Designing an antibody Fv against an AlpA family phage regulatory protein

Target, an AlpA family phage regulatory protein from Gammaproteobacteria: MNEQQTHPQPIRILRLPDLKEKIRLGRSAIYDMISRGEFPQQIKLSAKSSGWIESEVEIWLLERAALRDGKTAGNTKNAA

Starting binder, numbered sequentially along each chain: VH: QVQLQQSGTELKKPGASVKISCKATGYTIRYLRMEWIKQRPGHGLEWIGEIFLYYDTRNYNENFKGKATFTANTSSNTVYMQLSSLTSEDSAVYYCARSNYNRVMDYWGQGTLVTVSA VL: DIVMTQSQKFMSTSVGDRVSVTCKASQNVNNYLAWYQEKPGQSPKTLIYSVKHRYSGVPDRFTGSASGTDFTLTITNVQSEDLAEYFCQQSNSLPLTFGGGTKLEIK

Predicted complex (target, then binder):
Amino acid sequence: MNEQQTHPQPIRILRLPDLKEKIRLGRSAIYDMISRGEFPQQIKLSAKSSGWIESEVEIWLLERAALRDGKTAGNTKNAA
Amino acid sequence: QVQLQQSGTELKKPGASVKISCKATGYTIRYLRMEWIKQRPGHGLEWIGEIFLYYDTRNYNENFKGKATFTANTSSNTVYMQLSSLTSEDSAVYYCARSNYNRVMDYWGQGTLVTVSA
Amino acid sequence: DIVMTQSQKFMSTSVGDRVSVTCKASQNVNNYLAWYQEKPGQSPKTLIYSVKHRYSGVPDRFTGSASGTDFTLTITNVQSEDLAEYFCQQSNSLPLTFGGGTKLEIK
Repeated sequence: MNEQQTHPQPIRILRLPDLKEKIRLGRSAIYDMISRGEFPQQIKLSAKSSGWIESEVEIWLLERAALRDGKTAGNTKNAA
Repeated sequence: QVQLQQSGTELKKPGASVKISCKATGYTIRYLRMEWIKQRPGHGLEWIGEIFLYYDTRNYNENFKGKATFTANTSSNTVYMQLSSLTSEDSAVYYCARSNYNRVMDYWGQGTLVTVSA
Repeated sequence: DIVMTQSQKFMSTSVGDRVSVTCKASQNVNNYLAWYQEKPGQSPKTLIYSVKHRYSGVPDRFTGSASGTDFTLTITNVQSEDLAEYFCQQSNSLPLTFGGGTKLEIK
């Protein structure tokens, strides 16, 4: 649980349907990325129930945006 | 190519303050957390805190509240840490590091040595 | 705060050997465990994240594992360039905390 933020956000849990809608990827793609360490791991909520911390998923999305923007700036060497 | 370039060595007297810069290239600082880490010989690595501009949040280790303050200038893609009321215990190497969604530091600055002596 | 303990401050080994650096968490940190390498005169770099996943460019001779709250970084076929200090770090909860470090010397 993340505490002591300047503008705290509530901790929200995404279940698989909400996650699929949010990132527009299917179940197999998501679990494949998790197995490779390339997507946030779910947390167990009960013996049979799991979910994802929404802020981790959002930051994962932001990382991809940052990577795209960095590649645009960094690729001029190869393109030129 | 992500790089974090920190400002140079600082020699300070007790009671002064210091402001360390961490300039990022290869990505925009608005999207990702920046962590600050203190390293003293024999004391290992100590997390000072983080700034996350996208959510406008700052989290400080309790041990550094009132000591460290994080600011940023998005125009220059630079994050700053100010340390106040310096004592000899603040003599250390300070790192900025970008972290991912799991708070694993994937790129580190080169470090800034701060020496506090009378 | 979650205390990360690396009980061995120094380890000495030889090229070609196998060595294990251990780290114990005072509480469950799930898979939020990373290992860093700091070579003399250099800033730390990431070796392992999420217990067992190697960061890009890290040789396969570095592997990570866990048993409960006991975490292990194993280096096989040790090379002279592995002379470094090794730190574990948890990110399960704030504050982020690091182990005290293990200095690996190569004979």

All structures and binding outcomes here are computational predictions, not measurements.

1. Q: This design swaps VH glycine 26 to histidine and VH tyrosine 101 to methionine. Gly26 grazes target Ala66 and Gly70. Tyr101 nestles among target Phe39, Pro40, Glu56, Ile59 and Trp60, hydrogen-bonding to the Phe39 backbone and, through its own backbone, to Glu63. Do the swaps undermine predicted binding relative to the start, the running best? A: Yes, they undermine it. The complex cannot be placed reliably. Losing the tyrosine's ring and hydroxyl is a likely cause, though His26 may contribute.

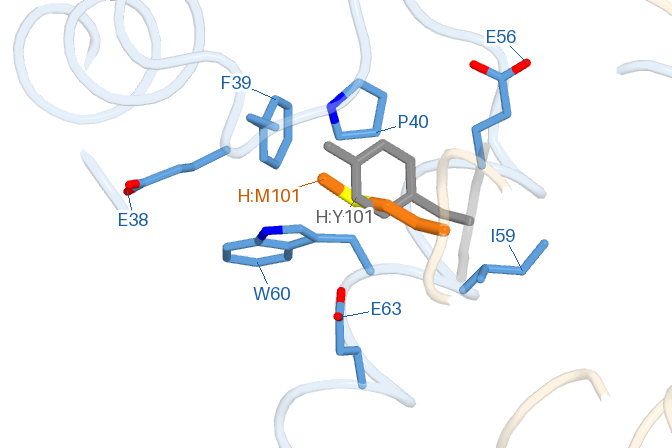
VH tyrosine 101 (gray) to methionine (orange), with target residues including Phe39, Pro40 and Trp60 in blue. Only one of the repeated predictions is pictured each time, with dashes for its possible hydrogen bonds; a bond that most other predictions lack is treated as absent in the text.

2. Q: What consequence does swapping only VH tyrosine 101 to glycine, at that same patch, have for binding? A: Predicted binding becomes far weaker, and no dependable arrangement emerges. Glycine probably leaves the largely hydrophobic patch uncovered and loosens the CDR-H3 loop.

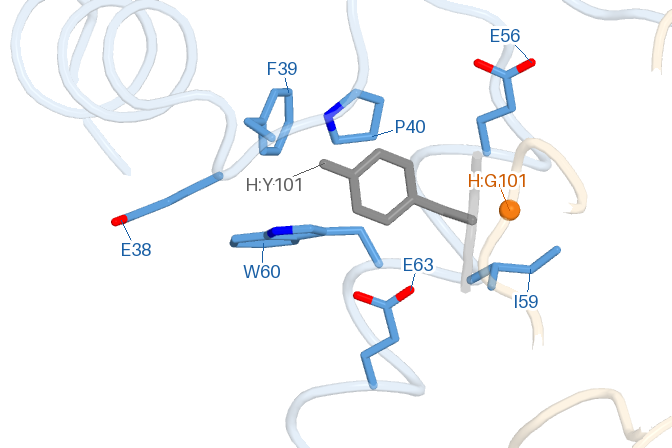
VH tyrosine 101 to glycine, with target Phe39, Ile59 and Trp60.

3. Q: VH Arg33 brushes target Ile59, and VH Tyr54 rests on target Leu62. What happens to affinity on swapping arginine 33 to lysine and tyrosine 54 to methionine? A: Predicted affinity falls. The new contacts are uncertain. A flexible methionine may cover Leu62 less well than a ring, but either swap could be responsible.

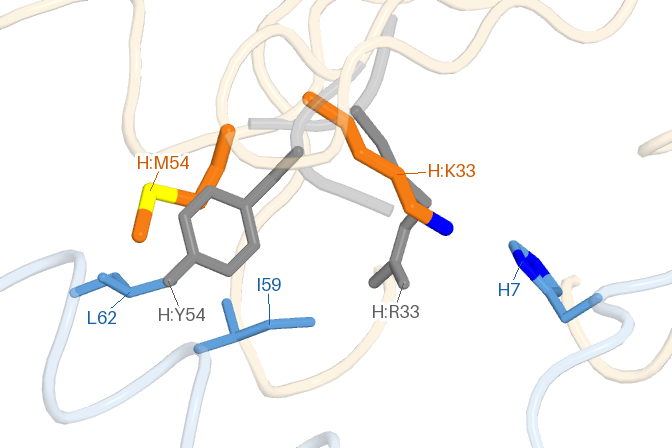
VH tyrosine 54 to methionine and arginine 33 to lysine, with target Ile59 and Leu62.

4. Q: VH Asn59 skims target Gln4 and Gln5, while VH Arg103 makes no lasting contact. Does binding rise after swapping asparagine 59 to histidine and arginine 103 to threonine? A: No, predicted binding falls. The binder's placement becomes uncertain, and such faint original contacts do not explain why.

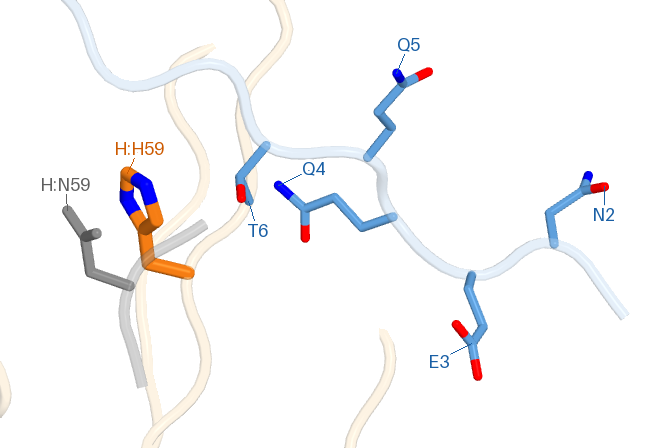
VH asparagine 59 to histidine, with target Gln4 and Gln5.

5. Q: VH Leu32 lies against target Glu63 and Ala66, and VH Tyr101 covers the patch around target Trp60. Is a design swapping leucine 32 to isoleucine and tyrosine 101 to leucine better, worse or the same as the running best? A: Far worse in predicted binding, with no trustworthy model of the complex. Hydrophobicity alone seems insufficient at VH 101, although Ile32 may share the blame.

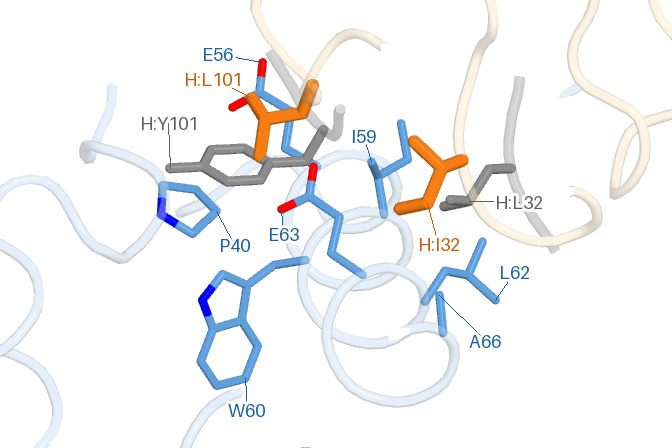
VH tyrosine 101 to leucine and leucine 32 to isoleucine, with target Trp60, Glu63 and Ala66.

6. Q: VH Tyr101 touches the acidic target residues Glu56 and Glu63, while VH Arg103 has no steady partner. Does swapping tyrosine 101 to arginine and arginine 103 to lysine undermine the running best? A: Yes, predicted binding weakens, and the contacts are unresolved. A positive charge probably cannot replace the ring's packing, though the lysine's effect is not isolated.

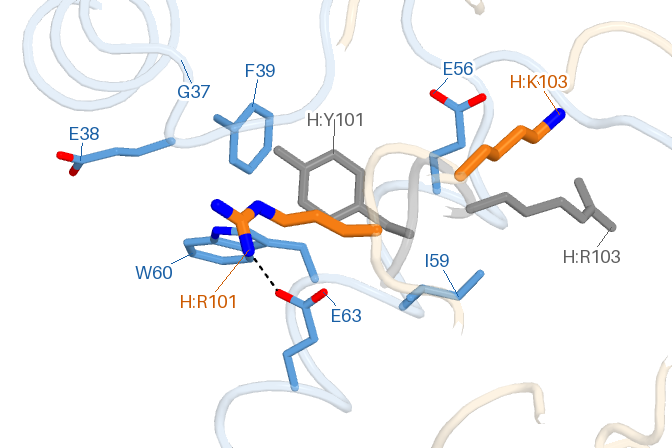
VH tyrosine 101 to arginine and arginine 103 to lysine, with target Glu56, Trp60 and Glu63.

7. Q: VH Leu32 meets target Glu63 and Ala66, and VH Asp56 grazes target Thr6. What consequence does swapping leucine 32 to methionine and aspartate 56 to proline have? A: Little; predicted binding is about unchanged. The binder shifts and Pro56 holds no contact, but Met32, similarly nonpolar, keeps both of leucine's partners, which may explain the tolerance.

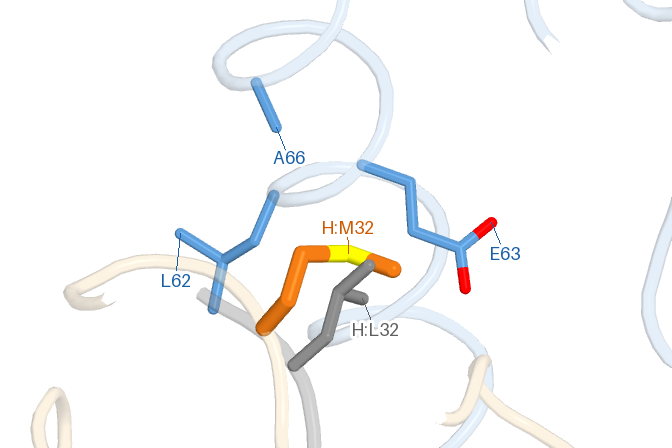
VH leucine 32 to methionine, with target Glu63 and Ala66.

8. Q: VL Asn31 hydrogen-bonds to target Gln41. What happens to affinity on swapping asparagine 31 to threonine? A: Predicted affinity holds about steady. Thr31 also bonds to Gln41, suggesting that either small polar side chain serves. The start remains the running best.

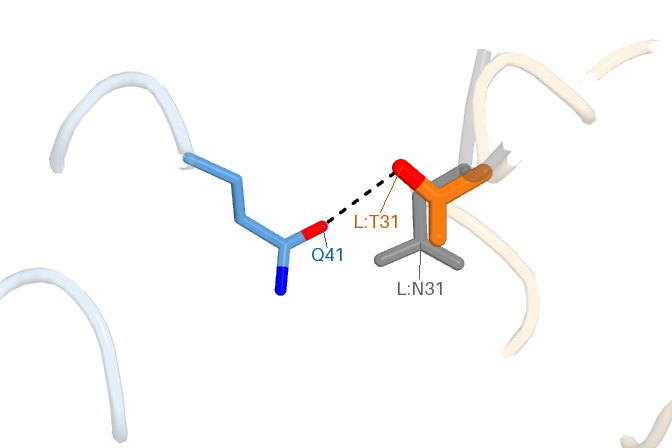
VL asparagine 31 to threonine, with target Gln41.

9. Q: VH Thr28 has no lasting contact, and VH Tyr55 hydrogen-bonds to target Glu58. Does binding rise after swapping threonine 28 to alanine and tyrosine 55 to tryptophan? A: Yes, predicted binding rises, and both swaps enter the running best. The binder repositions, with Trp55 against target Ser55 and Ile59. Ala28 forms a backbone-to-backbone hydrogen bond with target Ala66 and touches target Asp69. That aspartate also gains a salt bridge with VH Arg30 and packing from VH Tyr31, while VH Leu32 reaches target Leu62. Closer seating of CDR-H1 on the helix may help, but neither swap can be credited alone.

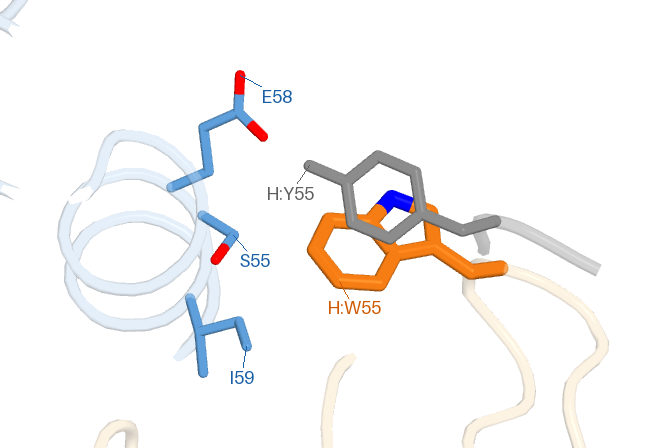
VH tyrosine 55 to tryptophan, with target Ser55, Glu58 and Ile59.

10. Q: VH Tyr31 lies along target Leu62, Ala65, Ala66 and Asp69, hydrogen-bonding to the last, while VH Arg33 brushes target Ile59. Is swapping tyrosine 31 to glutamine and arginine 33 to histidine better, worse or the same? A: Far worse in predicted binding, with no reliable placement. Glutamine can hydrogen-bond but probably cannot cover this nonpolar helix face as a ring does. His33 may also hurt.

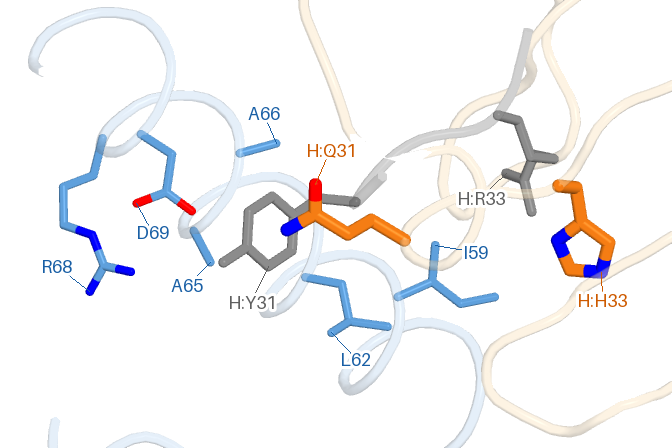
VH tyrosine 31 to glutamine and arginine 33 to histidine, with target Ile59, Leu62 and Asp69.

11. Q: VH Tyr27 rests on target Ala66, and VH Tyr54 on target Leu62. Does swapping tyrosine 27 to arginine and tyrosine 54 to leucine undermine the running best? A: Yes, predicted binding drops sharply, and the geometry is uncertain. Both designs lacking Tyr54 suffer, hinting that its ring matters, but each carries a second swap.

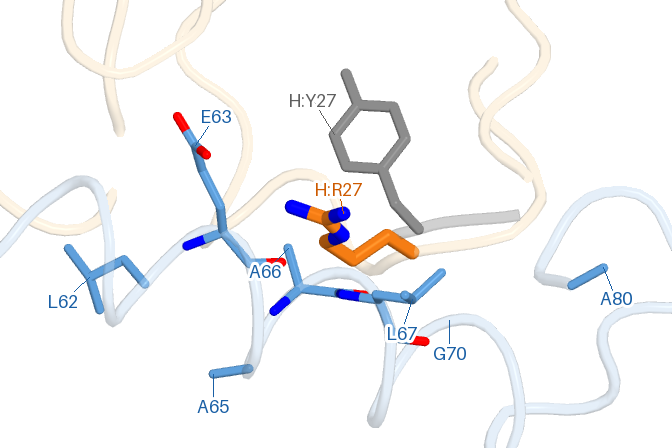
VH tyrosine 27 to arginine, overlaid on the earlier design's pose, with target Ala66, Leu67 and Gly70.

12. Q: VH Tyr27 touches target Ala66, and VH Leu32 spans target Leu62, Glu63 and Ala66. What consequence does swapping tyrosine 27 to serine and leucine 32 to histidine have? A: Hardly any for predicted binding. The binder shifts, with Ser27 grazing target Thr76 and His32 keeping Glu63. The VH Ala28 contacts and VH Arg30 salt bridge disappear. A new backbone hydrogen bond between VH Arg58 and target Thr6, plus VL Asn31 packing against target Gln41, may compensate.

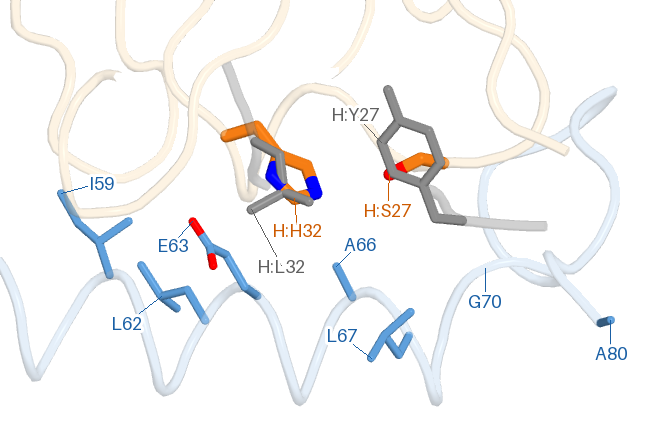
VH leucine 32 to histidine and tyrosine 27 to serine, with target Leu62, Glu63 and Ala66.

13. Q: VL Asn30 has no steady partner, and VL His53 sits against target Arg36 and Gly37. What happens to affinity on swapping asparagine 30 to glycine and histidine 53 to phenylalanine? A: Predicted affinity rises, and both swaps are carried forward. Gly30 stays unengaged, Phe53 keeps histidine's partners, and VH Tyr60 now meets target Gln4. A less polar ring may fit this helix end better, though glycine could also help by relaxing its loop.

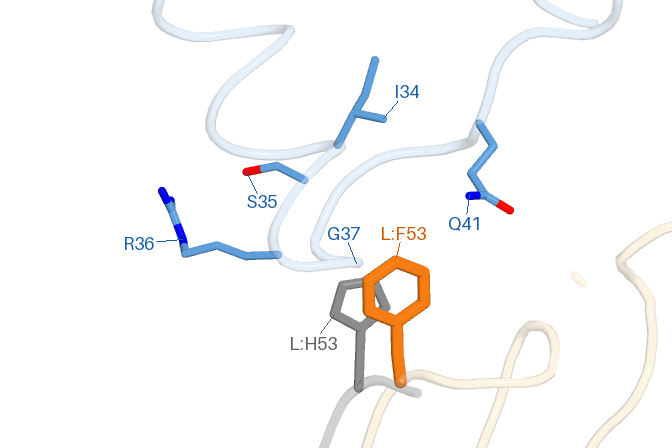
VL histidine 53 to phenylalanine, with target Ser35, Arg36 and Gly37.

14. Q: VH Trp55 contacts target Gln9, Ser55 and Ile59, and VH Asp56 skims target Thr6. Does binding rise after swapping tryptophan 55 to methionine and aspartate 56 to glutamine? A: No, predicted binding stays roughly flat. Neither new residue holds a contact, and VH Tyr60 leaves target Gln4, so these interactions may contribute little.

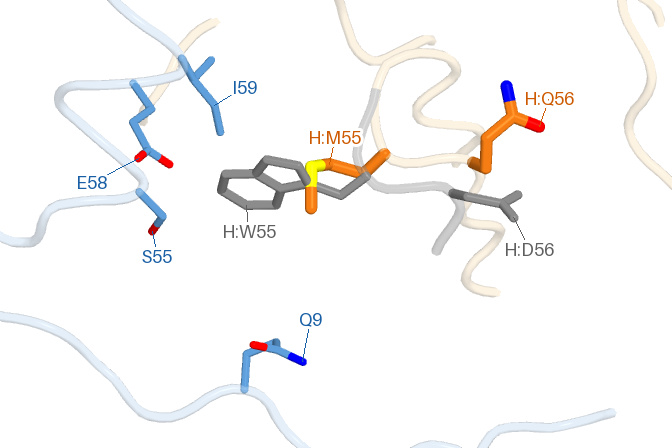
VH tryptophan 55 to methionine and aspartate 56 to glutamine, with target Gln9, Ser55 and Ile59.

15. Q: VH Leu32 touches target Leu62, Glu63 and Ala66. Is swapping leucine 32 to tyrosine better, worse or the same? A: About the same in predicted binding. Tyr32 keeps Glu63 as the binder moves, VH Tyr27 and Ala28 lose their contacts, and VL Tyr32 gains target Ile43. The interface seems to accommodate the larger ring by trading contacts.

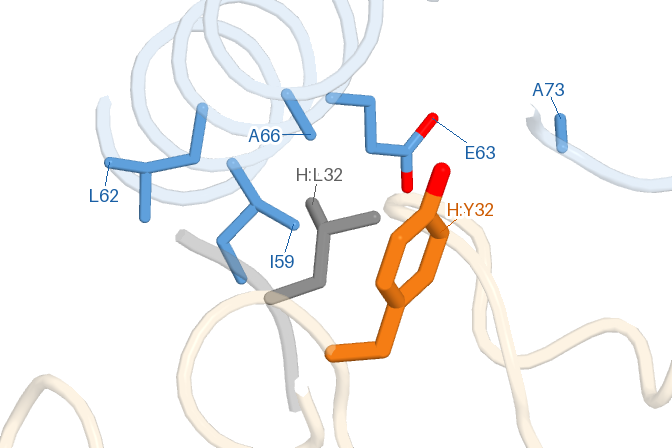
VH leucine 32 to tyrosine, with target Leu62, Glu63 and Ala66.

16. Q: VH Asp106 makes no lasting target contact. Does swapping aspartate 106 to tyrosine undermine the running best? A: No, it builds on it, improving predicted binding, and the swap is kept. Tyr106 has no steady partner either, so contacts do not explain the gain. It might reflect a change in CDR-H3 shape or less repulsion from an acidic target surface.

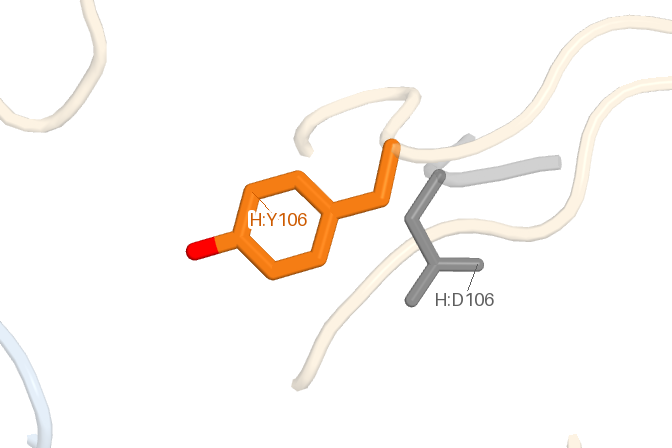
VH aspartate 106 to tyrosine, with no target residue near enough to draw.

17. Q: VH Trp55 now lies against target Gln9, Ser55, Glu58 and Ile59. What consequence does swapping tryptophan 55 to tyrosine have? A: Predicted binding is essentially unchanged. The binder shifts and Tyr55 regains its hydrogen bond to Glu58, perhaps offsetting the lost packing. Tryptophan appears dispensable in this setting.

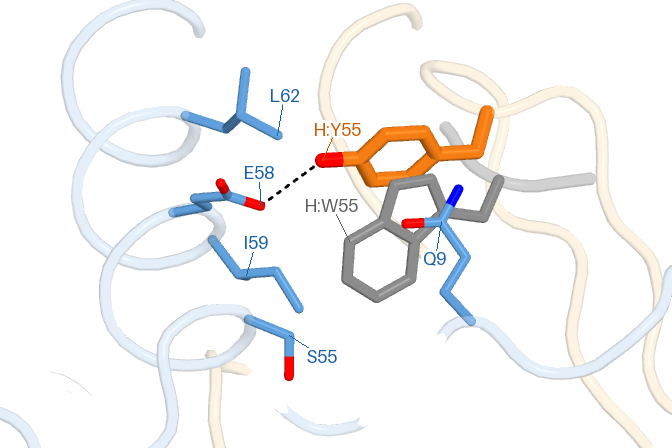
VH tryptophan 55 to tyrosine, with target Ser55, Glu58 and Ile59.

18. Q: VH Arg30 forms a salt bridge with target Asp69, and VH Asn102 grazes target Glu56. What happens to affinity on swapping arginine 30 to lysine and asparagine 102 to aspartate? A: Predicted affinity holds about steady. Lys30 only brushes Asp69, and Asp102 has no stable contact. VH Asn100 gains target Glu63, while VH Phe52, Trp55 and Tyr101 lose their packing against target Leu62, Glu58 and Phe39, respectively. The salt bridge seems optional.

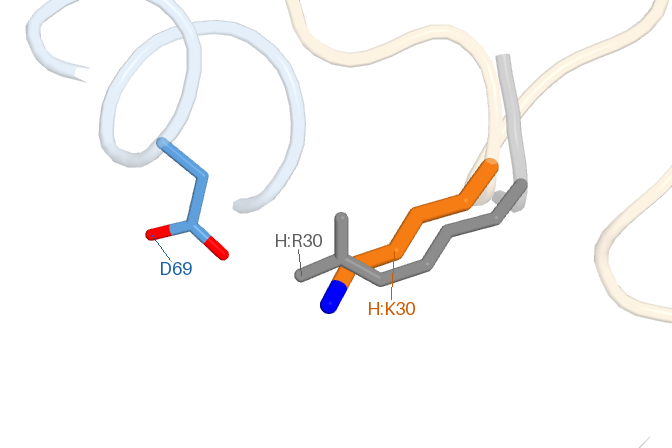
VH arginine 30 to lysine, with target Asp69.

The overall best is design 16, predicted to bind far better than the start, with moderate confidence in its modelled interface. In VH it carries threonine 28 to alanine, tyrosine 55 to tryptophan and aspartate 106 to tyrosine. In VL it carries asparagine 30 to glycine and histidine 53 to phenylalanine.

Its sequence: VH: QVQLQQSGTELKKPGASVKISCKATGYAIRYLRMEWIKQRPGHGLEWIGEIFLYWDTRNYNENFKGKATFTANTSSNTVYMQLSSLTSEDSAVYYCARSNYNRVMYYWGQGTLVTVSA VL: DIVMTQSQKFMSTSVGDRVSVTCKASQNVGNYLAWYQEKPGQSPKTLIYSVKFRYSGVPDRFTGSASGTDFTLTITNVQSEDLAEYFCQQSNSLPLTFGGGTKLEIK

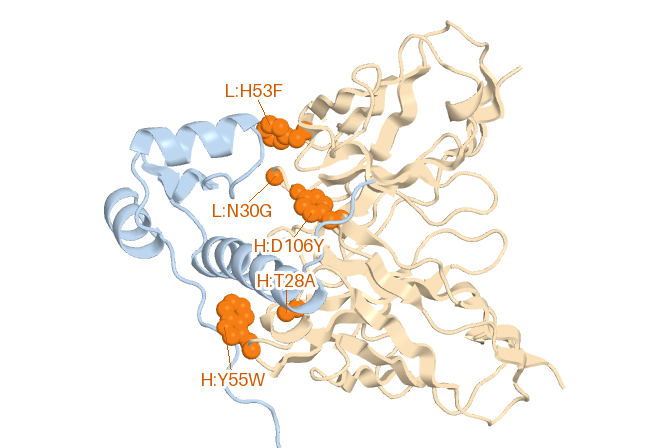
The whole final complex, with the target pale blue, the binder pale orange and side chains that differ from the start as orange spheres.

The predictions favor aromatic rings over this target's nonpolar surfaces. The clearest case is VH Tyr101, against target Phe39, Pro40, Ile59 and Trp60. VH Tyr31 and Tyr54, around target Leu62, also look worth keeping, though that evidence comes from paired swaps. VH Phe52 packs nearby, and VL Tyr32 and Tyr49 hydrogen-bond to target Glu56 and the Gly37 backbone, but replacements for these three are untested.

The predictions also favor VL Phe53 paired with Gly30, a small hydrogen-bonding side chain at VL 31, and tyrosine at VH 106. VH Ala28 with Trp55 helps as a pair, although each one's contacts can be lost at little cost. VH 32 and 55 accept varied medium or large side chains, and VH 30 tolerates lysine. Above all, avoid removing the ring at VH 101. Be wary of losing those at VH 31 and 54, or of changing VH Arg33 or Arg103, since every design that does so is predicted to bind more weakly.